Substitutions in a minibinder against a peptidase S24/S26A/S26B/S26C domain

The target is a peptidase S24/S26A/S26B/S26C domain-containing protein from Erythrobacteraceae.

Target sequence: MIGYKIAMIRDKSMEPRLPKGSLVLFKSKVRPKRGDTVLALHPEIGKVVQRVTAVGRKGGVHLSAECKRGDEAQSVGRVEPADVLGVMVRRLV

Starting binder: QQTLFERFLDTFFGGPSEEEEQAARAAFEALAKETGDDVFVADIDVEDEDDEGGEIRAFLRFTRRAARHLSRRHRRIFFRLIRRALRRL

Every structure here is computed, and every gain, loss or tie in binding is a prediction rather than a measurement.

Trial 1. What does D38N/F59W do to the starting binder, our first reference? Prediction: it binds more weakly. In a binder loop, Asn38 removes a like-charge pairing with target Asp11 and hydrogen-bonds to target Arg10, but the backbone-to-backbone bond there is gone. In helix 3, bulkier Trp59 loses the contact Phe59 made with target Ile6. The binder shifts, and its N-terminal region releases target Tyr4. Either substitution could be responsible.

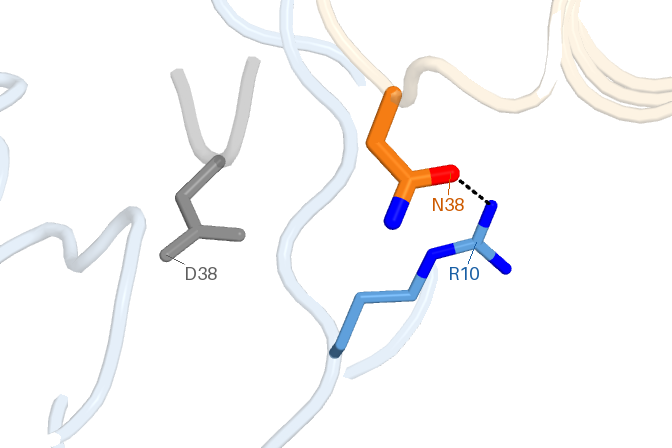
D38N near target Arg10, with the old binder overlaid on the new pose, the old side chain gray, the new one orange and target residues blue. Each close-up shows one of several predicted models, with close polar atoms joined by dashes; the discussion ignores those that don't recur across predictions.

Trial 2. Does E21T, in the binder's second helix, matter? Prediction: binding is essentially unchanged, and the reference stays. Thr21 rests against target Val93 just as Glu21 did, so this contact appears to need neither a long side chain nor a negative charge.

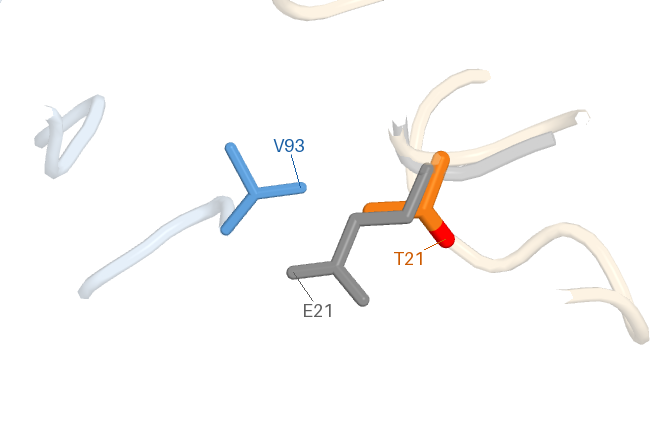
E21T beside target Val93.

Trial 3. Further along that helix, what follows from F28V? Prediction: the variant scores far below the reference. The binder's Phe28 ring spans target Ile6 and Leu23, whereas Val28 reaches only Leu23. Binder Thr3 and Glu6 also lose their hydrogen bonds to target Tyr4. Valine is hydrophobic too, but is probably too small to cover this patch, and its branched shape is less suited to a helix.

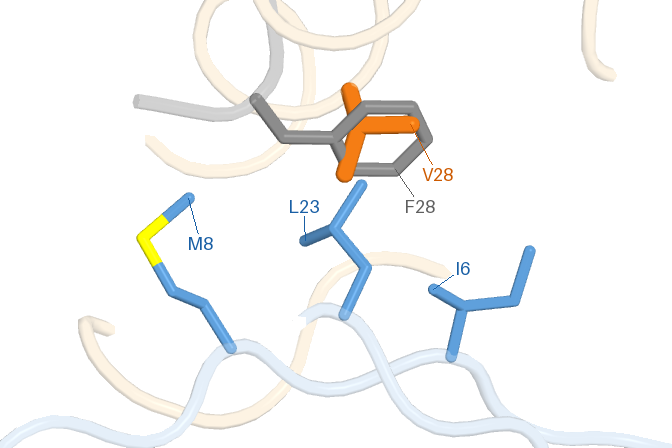
F28V with target Ile6, Met8 and Leu23.

Trial 4. How does Q2H/T3I at the binder's N-terminus fare? Prediction: it impairs binding. Gln2 only brushed target Arg90, and His2 now lies against target Tyr4. But Ile3 has no hydroxyl, and the hydrogen bond from Thr3 to that tyrosine disappears. Binder Glu6 also stops leaning on the ring, and binder Glu21 leaves target Val93. The new histidine contact seems not to repay these losses.

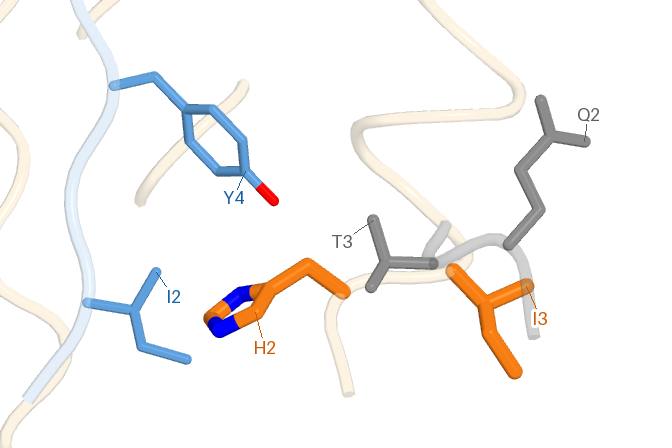
Q2H/T3I near target Ile2 and Tyr4, with the old binder overlaid on the new pose.

Trial 5. What about L9A/F13Y in the binder's first helix? Prediction: the pair binds more weakly. Leu9 covered target Ile6 and Leu25, while Phe13 nestled among target Leu23, Leu92 and Val93. Both replacements touch target Arg90 instead, and the binder's loop at 37 and 38 loses its bonds to target Arg10. A shortened side chain and an added hydroxyl are plausibly poor matches for this oily surface, though their effects cannot be separated.

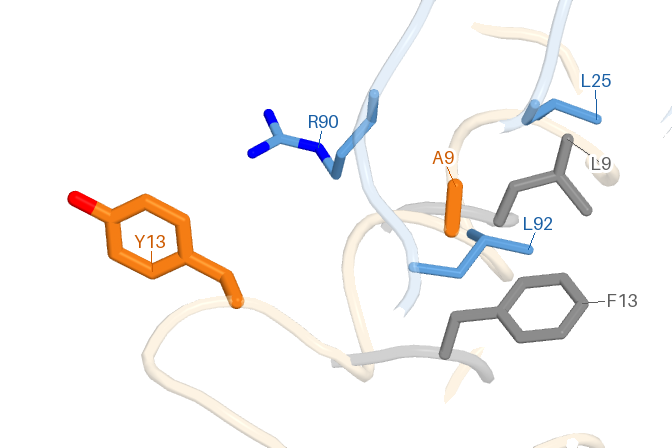
L9A/F13Y with target Leu25, Arg90 and Leu92, the old binder overlaid on the new pose.

Trial 6. Now take the binder's strand and the loop before it: what does G36N/V41K/D43N do? Prediction: it scores below the reference. Val41 fitted against target Lys5, Leu39 and Lys47; Lys41 keeps only Lys47, placing positive charge beside positive charge. Neutral Asn43 gives up the salt bridge from Asp43 to target Lys5. Asn36 makes no lasting contact, and the loop's bonds to target Arg10 are lost. Both charge changes look unsuited to these target lysines.

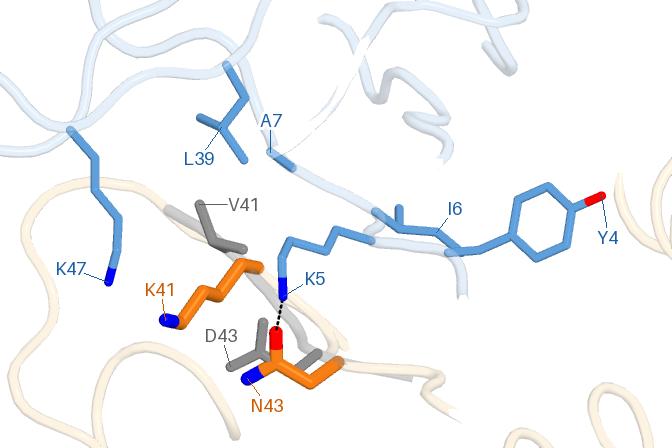
V41K/D43N with target Tyr4, Lys5, Ile6, Ala7, Leu39 and Lys47.

Trial 7. What is the effect of Q2R/E21R? Prediction: the binder holds the target more tightly, and this variant becomes the reference. The contacts offer little explanation. Binder Arg2 grazes target Arg90, as Gln2 did, and Arg21 drops the contact Glu21 had with target Val93. Together with trial 2, this suggests that the contact at binder position 21 is dispensable.

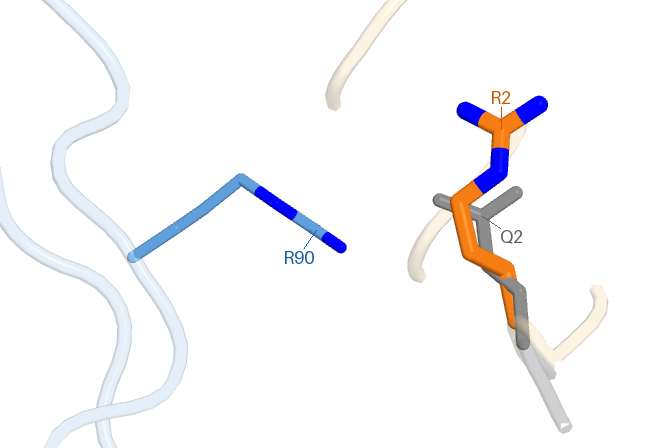
Q2R beside target Arg90.

Trial 8. What happens with A42I, in the middle of the binder's strand? Prediction: binding is impaired. Ala42 paired its backbone with target Ile6, whereas Ile42 meets that residue without the hydrogen bond. The pose moves, pulling binder Leu9 off target Ile6 and Leu25, and binder Phe5 off target Tyr4. In this background, the added bulk seems to be accommodated at the expense of existing contacts.

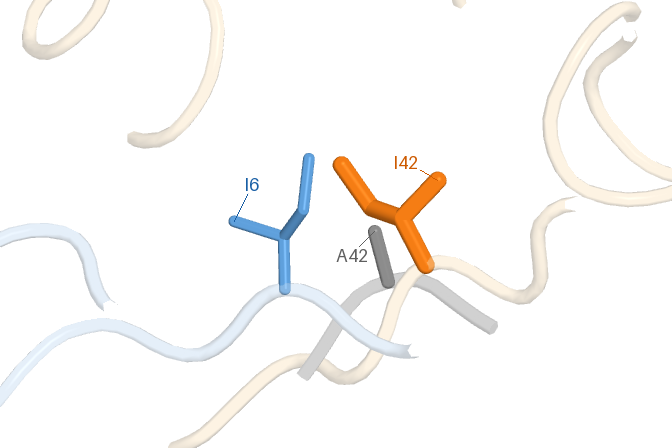
A42I next to target Ile6.

Trial 9. How does the binder respond to F13L/F28A? Prediction: it binds far more weakly. Binder Leu13 has no steady hold on target Leu23, Leu92 or Val93, all of which Phe13 reached. Ala28 touches target Met8 instead of Leu23, the binder repositions, and its Leu9 loses target Ile6 and Leu25. This agrees with trial 3 on shrinking Phe28, but leaves the separate cost of F13L unknown.

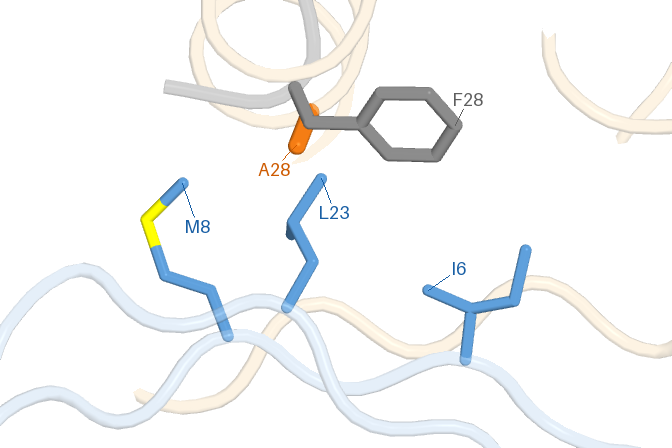
F28A with target Ile6, Met8 and Leu23.

Trial 10. What comes of D45G, just past the binder's strand? Prediction: it scores below the reference. Asp45 only skimmed target Gly3, Tyr4 and Lys5, and Gly45 skims target Met1 and Ile2. Such faint contacts hardly explain the result. Glycine may loosen the end of the strand, or the negative charge near target Lys5 may be missed.

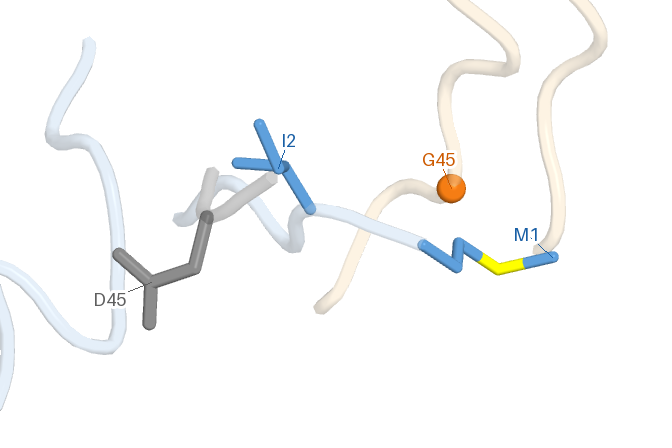
D45G near target Met1 and Ile2, with the old binder overlaid on the new pose.

Trial 11. And G36W/V39S, where the binder's loop enters its strand? Prediction: binding is severely impaired. Val39 sat against target Lys47, Val48 and Val49, but small, polar Ser39 retains only the lysine. Gly36 lay at the margin near target Arg10, while Trp36 reaches target Ile6. Binder Leu9 loses target Ile6 and Leu25, and binder Phe13 loses target Leu23. The tryptophan may intrude on the helix's site, and the serine probably leaves hydrophobic surface uncovered.

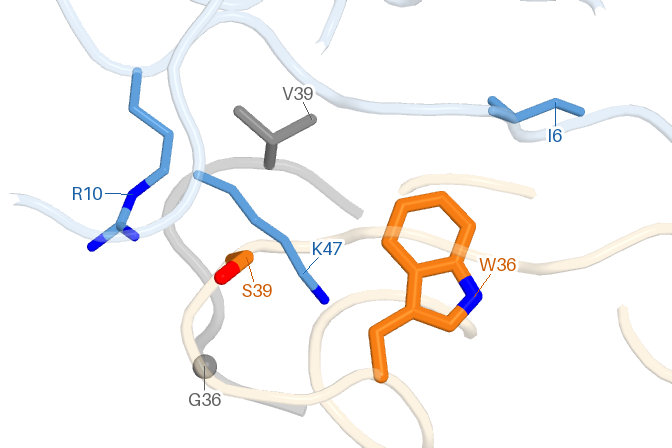
G36W/V39S with target Ile6, Arg10 and Lys47, the old binder overlaid on the new pose.

Trial 12. Does D37E, one extra methylene in that loop, make a difference? Prediction: it improves binding and is carried into the new reference. Binder Glu37 keeps the backbone hydrogen bond that Asp37 made with target Arg10. The longer acid might sit more comfortably near the target's positive charges, but no new contact accounts for the gain.

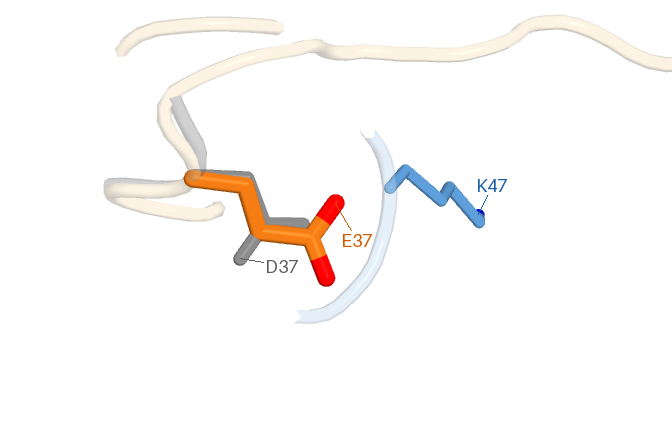
D37E with target Lys47.

Trial 13. What does D10A/R25Y/F59Y do across the binder's three helices? Prediction: it scores well below the reference, by a large margin. Binder Ala10 cannot form the salt bridge from Asp10 to target Arg90, and Tyr59 loses the contact of Phe59 with target Ile6. Tyr25 preserves the hydrogen bond from Arg25 to the backbone of target Gly21, and adds contact with target Met8, Leu23 and Val93. Yet the pose changes, and binder Thr3 and Phe5 leave target Tyr4. The losses apparently dominate, though no single substitution can be blamed.

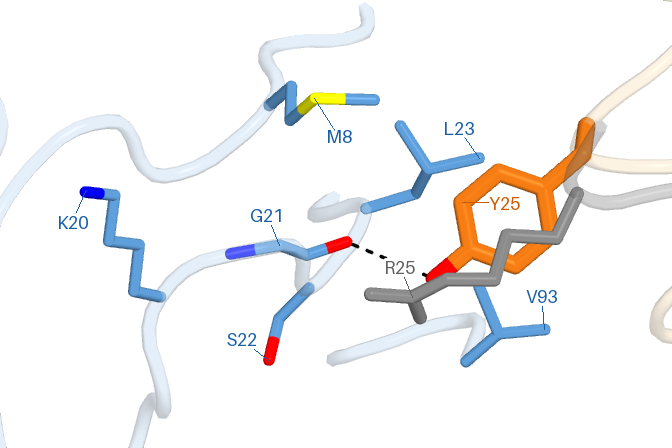
R25Y with target Met8, Lys20, Gly21, Ser22, Leu23 and Val93.

Trial 14. What should we expect of G14S/K33R/A42I? Prediction: it binds more tightly, and all three substitutions join the reference. Binder Ser14, like Gly14, stays clear of the target. Binder Arg33 brings its positive charge close to target Arg10, which Lys33 merely brushed; that is no obvious benefit. Unlike in trial 8, Ile42 keeps the backbone bond to target Ile6. Its effect may therefore depend on the surrounding sequence, which now also includes Glu37. The contacts do not reveal the source of the gain.

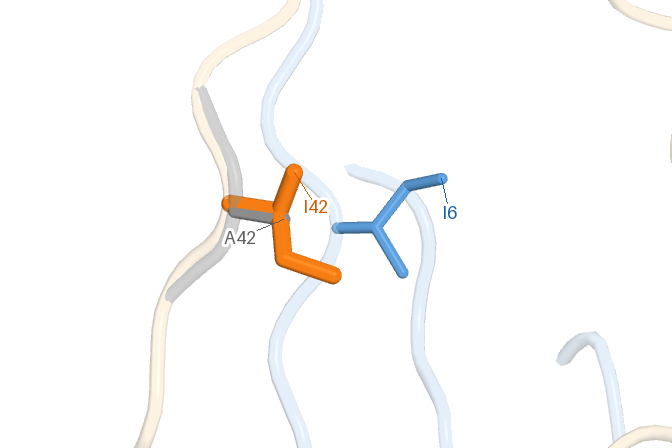
A42I alongside target Ile6.

Trial 15. What does V46A/E47D change in the loop after the binder's strand? Prediction: it scores about level with the reference, which is retained. Ala46 grazes target Met1 as Val46 did, and neither acid at binder position 47 engages the target steadily. Binder Ile44 gains contact with target Ile6, to no evident advantage. These loop positions appear to tolerate modest changes.

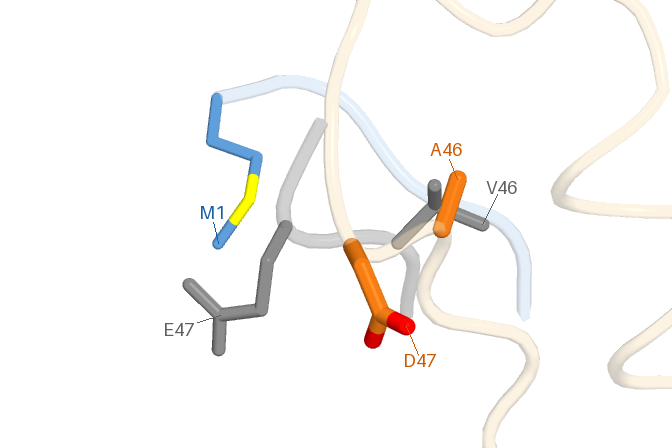
V46A/E47D near target Met1.

Trial 16. How does R33K/F40D compare? Prediction: it binds much more weakly, so the reference stands. Restoring binder Lys33 removes the like-charge approach to target Arg10. Binder Asp40 keeps the backbone bond of Phe40 to target Met8 and forms a salt bridge with target Arg10, while binder Glu37 loses its bond to that arginine. Why might better charge matching fall short? Aspartate is a poor strand former, and the lost ring may have supported the binder's fold, although the reversal at 33 could also contribute.

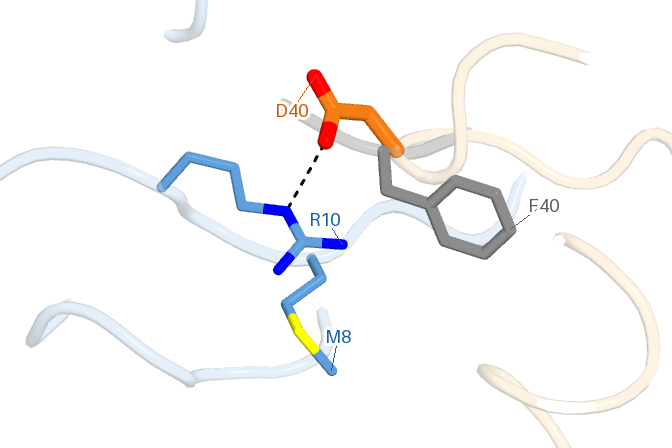
F40D with target Met8 and Arg10.

The best design overall comes from trial 14. It carries Q2R/G14S/E21R/K33R/D37E/A42I and is predicted to bind far more tightly than the starting binder, with a confidently modelled interface.

Final binder: QRTLFERFLDTFFSGPSEEERQAARAAFEALARETGEDVFVIDIDVEDEDDEGGEIRAFLRFTRRAARHLSRRHRRIFFRLIRRALRRL

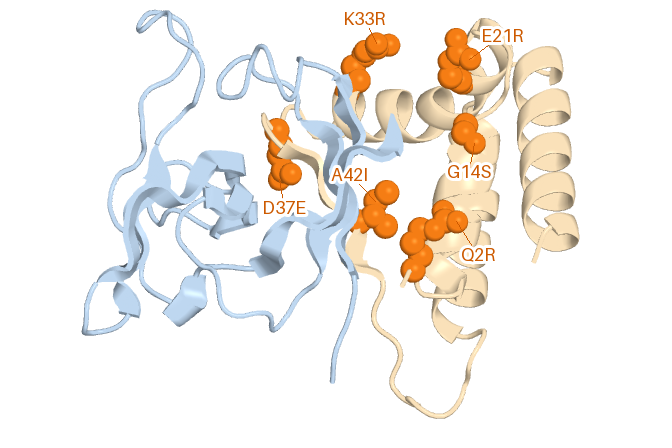
The final complex, with the target pale blue, the binder pale orange and side chains that differ from the start as orange spheres.

What, then, does this target want? The predictions favor a binder strand whose backbone pairs with target Tyr4, Ile6 and Met8 through positions 44, 42 and 40, with the loop at 37 and 38 holding target Arg10. Along this stretch they favor glutamate at 37, hydrophobic valines at 39 and 41, phenylalanine at 40, and acids at 43 and 45 near target Lys5.

Beside the strand, they favor large nonpolar side chains. Binder Leu9, Phe13, Phe28 and Phe59 together cover target Ile6, Leu23, Leu25, Leu92 and Val93. At the rim, binder Thr3 and Glu6 hydrogen-bond to target Tyr4, and binder Glu6 and Asp10 supply negative charge to target Arg90. Much of this evidence comes from combined substitutions, so individual contributions remain uncertain.

The predictions argue against shrinking the hydrophobic side chains, most clearly binder Phe28, against placing positive charge beside the target's lysines, and against trading established contacts for a new ring or salt bridge. The modelled gains all come with the main contacts preserved, and binder positions 21, 46 and 47 appear to leave room for variation.